Antibody variants against a pentapeptide repeat protein

Target, a pentapeptide repeat-containing protein from Roseobacteraceae: MKFDVKAASILSFALFAFTPMALAQMGAPTNRCDAKPRAGIDWHGCDLSHQDLSGVDLQGANLQGAKLSAAKLRGANLSKSDLREAELLGADLQNVDFSGADLRGAFLTKAQLGNNNFEGTLLEGAYFNNFQVCAVGSVGACK

Starting Fv, with its heavy chain (HC) and light chain (LC) each numbered sequentially: VH: EVTLKESGPALVKPTQTLTLTCTFSGFSLTTYMVGVGWIRQPPGKALEWLANIWHNDDKYYNPSLKNRLTISKDTSKNQVVLTMTNMDPVDTATYYCARSTRIPIDVWGQGTMVTVSS VL: DIQMTQSPSSLSASVGDRVTITCLASEDIEFWLAWYQQKPGKAPKLLIYAADYLQSGVPSRFSGSGSGTDYTLTISSLQPEDFATYYCQQSRSRVWTFGGGTKVEIK

Co-folded model of the target and the binder:
């Protein structure tokens, strides 16, 4: 429903003139991309580049197509997350749990990997170091 | 081996619509984050990106030419088609199709020269 | 869209010279930069992707560097087969742009 003049009882609360778009322009946390990290968060398509997400719980998060270039994710829980087509160029991914995550088509060139759990991770079409493109059937490892 | 080959007319009259077909082999447009794009180069001039079509049918166009370009694919035939309306002599160029990826262009076709002349 | 300003537009060099070509983006492109080599009458060929990763089969005298808005292609010791035109290209955006090119000519 459009917020209009016929909501005059709502207009007696001057704050009801806020739309999601106006709140986002004022930096208020109405944009889903500005929400605090949590398990199951819907951050699909969000630009999270350079964000410090170290150690956060993002289990089951929807990060499809998210831009995470140069993000700090060291020690984060990304198990069972949807990272299809996510952009992780130059991200710090050391100690990240990717178990059961969907990384198909994700771009991890220049990402810092180490001590990662890839058990059950879908990797078809992901880009790893040295422009390795993971083959069809890549589960748990880039083949 | 990945290959792409452009086909279409070598000569087009002003105001006509150009239709170019890219026929490719050695890959499928069903692979995540793979696409086919078109780039042109007027004689002696710089490369200009025109359009991409991706595996999921997402399409992106050069904004300065957006109203003149349409890109489509036929995954079963391994073909991508570009149309460009209202051709003008300044559109005289070599037209390349290419495999588009995130890195972004790893394989180019040989190119086809299109001359727009009255 | 993101503009790419490439310089110089041309340069003359001798075999053995160190050659440096620069590319400036109108905004931070976060390493989403590629370099191409094009010889006369031929399609371009990918040299470097992700700012500094060398494509398979490209000689080690080619290198890329840079970050943010400023990127550089270096040829450490120019060879006769390196006389060509070089292009940078950004892919940070889904709307791609090339630099204007740098023609490297024999001195």
């Amino acid at each position: 429903m459009k917020f209009d003049v016929k909501a005059a009882s709502i207009l007696s609360f001057a704050l009801f003139a806020f739309t999601p778009m106006a709140l986002a322009q004022m930096g208020a946390p109405t944009n889903r991309c500005d929400a605090k990290p949590r398990a199951g968060i819907d951050w699909h398509g969000c630009d999270l580049s350079h964000q410090d997400l170290s150690g956060v719980d993002l289990q089951g998060a929807n990060l499809q197509g998210a831009k995470l270039s140069a993000a700090k994710l060291r020690g984060a829980n990304l198990s069972k997350s949807d990272l299809r087509e996510a952009e992780l160029l130059g991200a710090d991914l050391q100690n990240v749990d990717f178990s059961g995550a969907d990384l198909r088509g994700a771009f991890l060139t220049k990402a810092q990997l180490g001590n990662n759990n890839f058990e059950g991770t879908l990797l078809e079409g992901a880009y790893f170091n040295n422009f390795q493109v993971c083959a069809v059937g890549s589960v748990g490892a880039c083949k | 081996e990945v290959t792409l080959k452009e086909s279409g007319p070598a000569l087009v009259k002003p105001t006509q619509t150009l239709t170019l077909t890219c026929t490719f082999s050695g890959f499928s447009l069903t692979t995540y984050m793979v696409g086919v794009g078109w780039i042109r180069q007027p004689p002696g001039k710089a490369l200009e990106w025109l359009a991409n079509i991706w595996h999921n049918d997402d399409k992106y166009y050069n904004p300065s030419l957006k109203n003149r370009l349409t890109i489509s694919k036929d995954t079963s035939k391994n073909q991508v088609v570009l149309t460009m309306t209202n051709m003008d002599p300044v559109d005289t160029a070599t037209y390349y199709c290419a495999r588009s990826t995130r890195i972004p262009i790893d394989v180019w076709g040989q190119g086809t020269m299109v001359t727009v002349s009255s | 869209d993101i503009q790419m300003t490439q310089s110089p537009s041309s340069l003359s060099a001798s075999v053995g010279d160190r050659v440096t070509i620069t590319c400036l983006a109108s905004e931070d492109i976060e390493f989403w930069l590629a370099w191409y080599q094009q010889k006369p009458g031929k399609a371009p060929k990918l040299l470097i992707y992700a700012a500094d990763y060398l494509q398979s089969g490209v000689p080690s005298r080619f290198s890329g560097s840079g970050s943010g808005t400023d990127y550089t292609l270096t040829i450490s010791s120019l060879q006769p087969e390196d006389f060509a035109t070089y292009y940078c290209q950004q892919s940070r955006s889904r709307v791609w742009t090339f630099g204007g090119g740098t023609k490297v000519e024999i001195k």

All structures and binding outcomes here were predicted by computation, not measured.

1. The mutation LC W32->F was flagged as a possible affinity gain over the start, which had no reliable bound pose. In CDR-L1, the phenylalanine rested against target E87, L89 and F107, a partly hydrophobic patch that plausibly suited an aromatic ring. With no earlier contacts to compare, its advantage over tryptophan was unexplained. This variant became the reference.

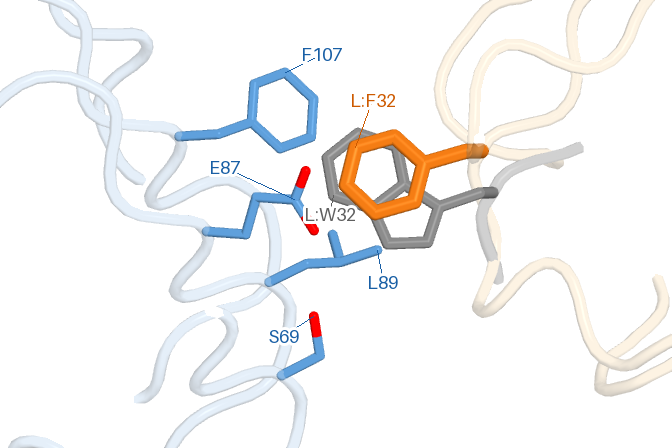
LC W32->F beside target S69, E87, L89 and F107, with the old side chain gray, the new one orange and target residues blue. Here and below, any dashes link polar atoms that lie close in one sampled model; the text counts only contacts that most of the models share.

2. Introducing HC T31->A and Y32->W into CDR-H1 sharply decreased predicted affinity. HC T31 had only grazed target E124 and V136, whereas HC Y32 had nestled against target R84, R104, G105 and E124. The variant could not be placed reliably. Enlarging the well-seated ring seemed the likelier cause, but neither mutation was tested alone, and both were dropped.

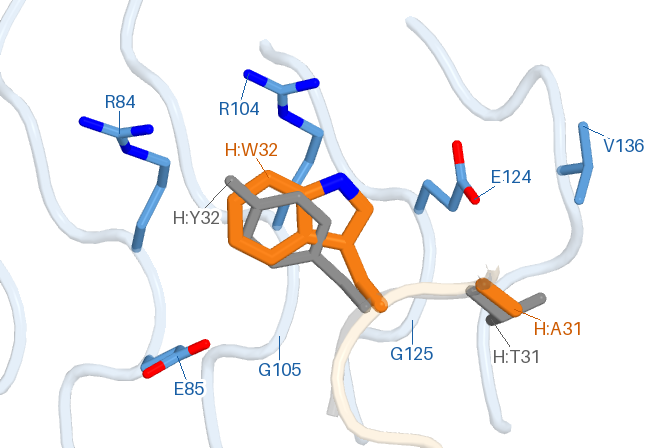
HC T31->A and Y32->W near target R84, R104, G105, E124 and V136.

3. According to the model, HC R102->Y likely diminished binding. The CDR-H3 arginine had lain against target F107 and Y127. The tyrosine variant had no dependable pose, so its contacts could not explain the loss. The reference stood.

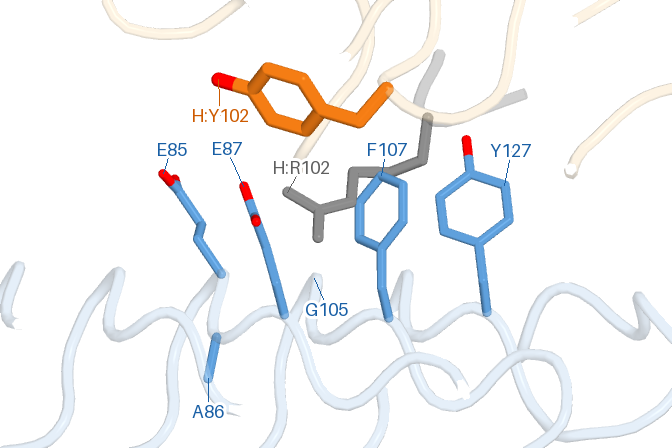
HC R102->Y near target E85, E87, F107 and Y127.

4. The binder with HC Y32->N was predicted to fall far short of the reference. Tyrosine's packing on target R84, R104, G105 and E124 gave way to an uncertain pose. A small amide probably could not cover the surface that the ring had, and the tyrosine stayed.

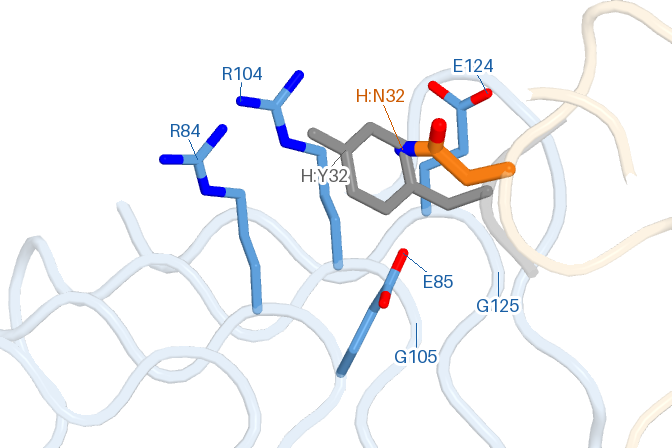
HC Y32->N beside target R84, R104, G105 and E124.

5. HC M33->S registered as a possible gain in affinity. The CDR-H1 methionine had leaned on target E85 and G105, while serine hydrogen-bonded to the backbone of that glycine. A small hydroxyl group apparently suited this polar spot better than a long, greasy side chain. The mutation was carried forward.

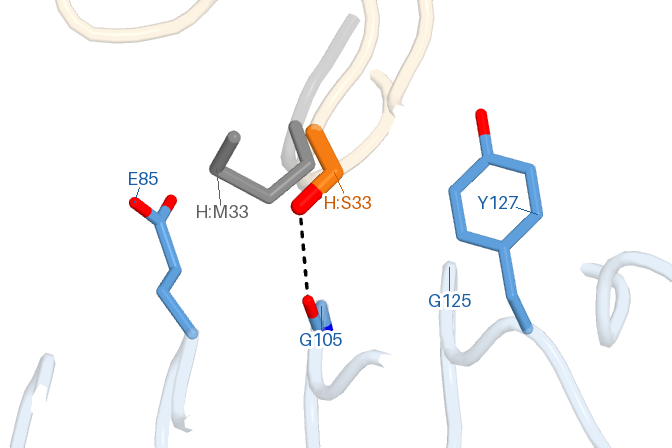
HC M33->S with target E85, G105, G125 and Y127.

6. Introducing HC T101->R and I103->M into CDR-H3 left predicted affinity essentially unchanged. Both positions still touched target Y127, and the methionine also reached target F107. However, HC R102 lost its own contact with that phenylalanine, and LC E30 lost a hydrogen bond to target S69. Gains and losses may have canceled, and neither mutation was kept.

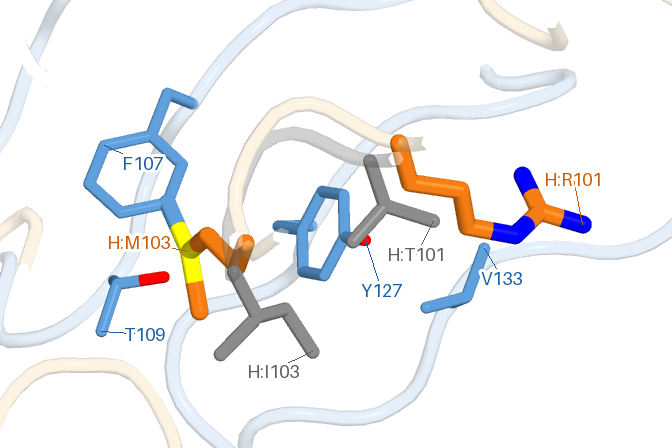
HC T101->R and I103->M near target F107, T109, Y127 and V133.

7. The model indicated that LC F32->N likely weakened binding greatly. Where the ring had covered target E87, L89 and F107, asparagine merely brushed target S69 and L89. LC R92 also lost its salt bridge to target E87. New contacts from LC E30 to target H50 and S69 did not compensate, suggesting that this patch needed a broad nonpolar face. The reference was retained.

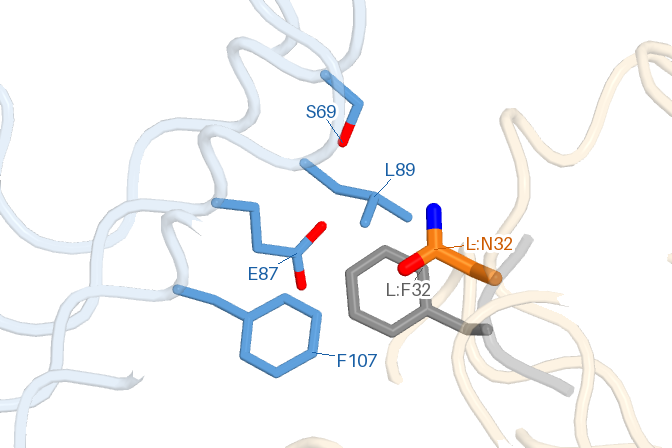
LC F32->N beside target S69, E87, L89 and F107.

8. The binder with LC E30->T underperformed the reference in the prediction and was set aside. At this CDR-L1 position, a hydrogen bond to target S69 became simple packing. Yet LC D28 gained a hydrogen bond to target H50, and LC R92 gained polar links to target D47 and S49, so the contacts did not clearly account for the decline.

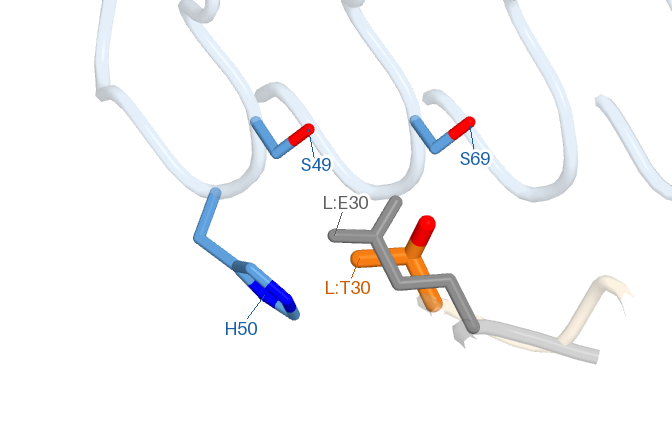
LC E30->T with target S49, H50 and S69.

9. HC S33->N, together with LC E30->Q, F31->V and R94->T, was flagged for a possible large affinity loss. In the reference, HC S33 and LC E30 had hydrogen-bonded to target G105 and S69, respectively. LC F31 had touched target L89, and LC R94 in CDR-L3 had formed a salt bridge with target E85. No trustworthy pose remained and no single mutation could be blamed. All four were discarded.

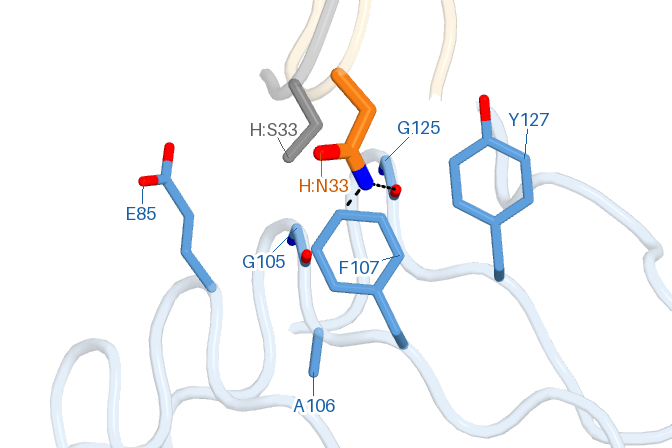
HC S33->N near target E85, G105, A106 and Y127.

10. Introducing LC F31->E and R94->N lowered the computed affinity. The glutamate traded packing on target L89 for a salt bridge to target K110, while the asparagine gave up the bridge to target E85 and found no lasting partner. Hydrogen bonds appeared from HC R102 to target E85 and from LC A50 to target K110. Losing LC R94 may have outweighed these gains, though its effect was not isolated. The reference stood.

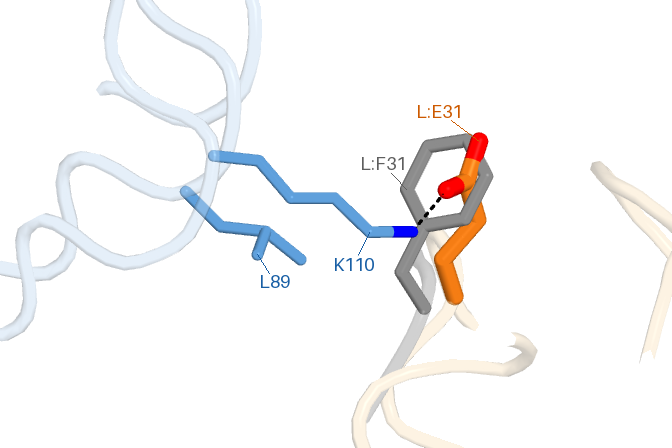
LC F31->E beside target L89 and K110.

11. Judging by the model, HC R102->Y combined with LC E30->T, F32->W and Y53->I likely enhanced binding greatly. HC Y102 gave up arginine's salt bridge to target E87 and backbone hydrogen bond to target Y127. It still lay against target F107 and Y127, and now hydrogen-bonded to the target backbone at E85 and G105. LC W32 preserved the phenylalanine's packing and took over the hydrogen bond to target S69, while LC T30 bonded to target H50 instead. In CDR-L2, LC I53 retained contact with target K110 and F131 but not T109. Elsewhere, HC S33 gained hydrogen bonds to target E85, LC D28 gained one to target H50, and LC R92 lost its bridge to target E87. Tyrosine at HC 102, threonine at LC 30 and tryptophan at LC 32 had each been disfavored in single comparisons, so their value apparently depended on the surrounding sequence. The whole set became the reference.

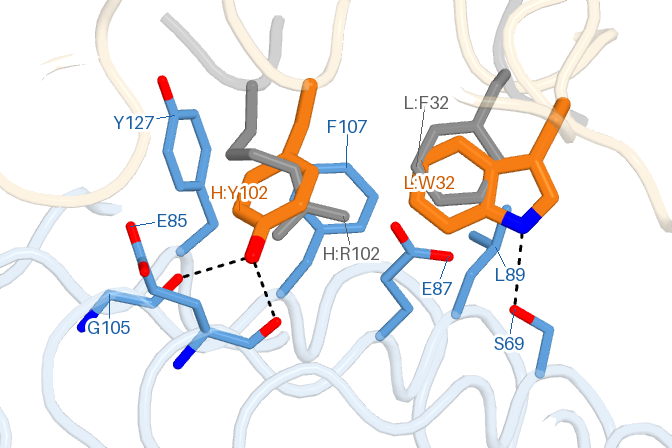
HC R102->Y and LC F32->W with target S69, E85, E87, L89, G105, F107 and Y127.

12. The binder with LC F31->D and R92->N was predicted to outbind the reference. Aspartate exchanged packing on target L89 for a salt bridge to target K110. In CDR-L3, asparagine kept a backbone hydrogen bond to target K67 while removing a positive charge near that lysine. Better charge matching plausibly outweighed the loss of the arginine's bridge to target D47 and of LC T30's hydrogen bond to target H50. Both mutations were kept, their separate contributions unknown.

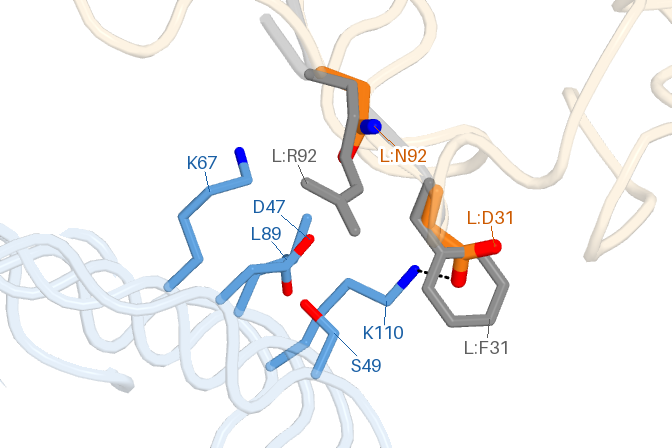
LC F31->D and R92->N near target D47, S49, K67, L89 and K110.

13. HC Y102->V drew a flag for possible affinity loss. Valine still touched target F107 and Y127, but lost contact with target A106 and the hydrogen bonds to the target backbone at E85 and G105. Nearby packing also shifted. Hydrophobic contact alone apparently could not replace tyrosine's reach and hydroxyl group, and the reference was unchanged.

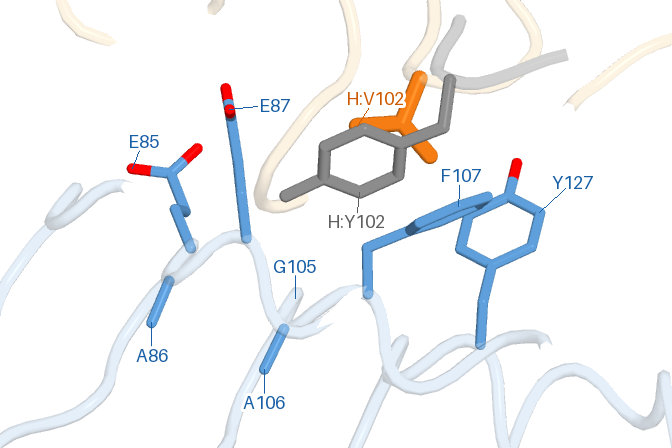
HC Y102->V beside target E85, G105, A106, F107 and Y127.

14. Introducing HC H55->K and Y102->I with LC D28->Y and T30->W steeply reduced modeled affinity. Like valine, isoleucine packed on target F107 and Y127 without the backbone hydrogen bonds. HC K55 in CDR-H2 and LC Y28 made no stable contacts, forfeiting hydrogen bonds to target E85 and H50, respectively. LC W30 spread beyond target H50 and S69 to S49 and A70, but extra packing seemingly could not offset the missing polar bonds. None of these mutations was kept.

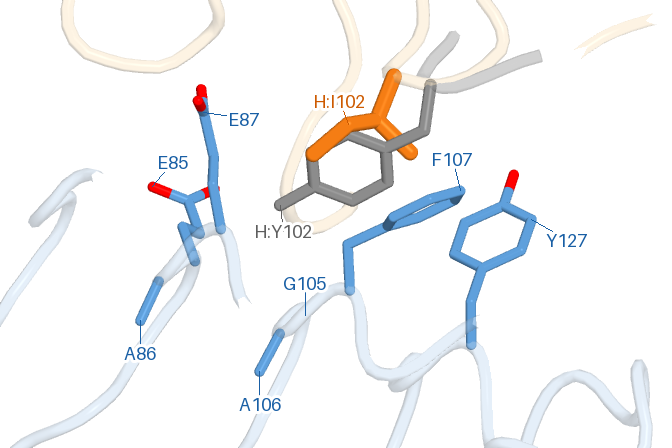
HC Y102->I beside target E85, G105, A106, F107 and Y127.

The best design overall was variant 12, predicted to bind far better than the start. It carried HC M33->S and R102->Y with LC E30->T, F31->D, Y53->I and R92->N, while LC 32 had returned to tryptophan.

Its sequence was: VH: EVTLKESGPALVKPTQTLTLTCTFSGFSLTTYSVGVGWIRQPPGKALEWLANIWHNDDKYYNPSLKNRLTISKDTSKNQVVLTMTNMDPVDTATYYCARSTYIPIDVWGQGTMVTVSS VL: DIQMTQSPSSLSASVGDRVTITCLASEDITDWLAWYQQKPGKAPKLLIYAADILQSGVPSRFSGSGSGTDYTLTISSLQPEDFATYYCQQSNSRVWTFGGGTKVEIK

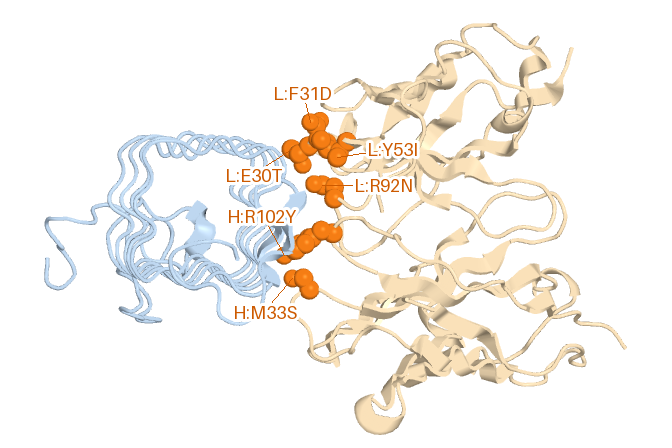
The whole final complex, with the target pale blue, the binder pale orange and side chains that differ from the start as orange spheres.

Against this target, the predictions favored aromatic side chains at three central positions. HC Y32 lay on target E85, R104 and G105. A ring at LC 32 covered target E87, L89 and F107, with the choice of phenylalanine or tryptophan apparently depending on context. In the final setting, HC Y102 combined packing on target F107 and Y127 with hydrogen bonds to the target backbone.

Around these rings, the favored design placed hydrogen-bonding partners, HC S33 and H55, at target E85, and LC D28 at target H50. It also matched charges, with acidic LC D31 and D52 at target K110, neutral LC N92 beside target K67, and basic LC R94 at target E87. The predictions argued against swapping the ring at HC 32 or LC 32 for a small amide, placing an aliphatic residue at HC 102, or trading several polar contacts for bulk.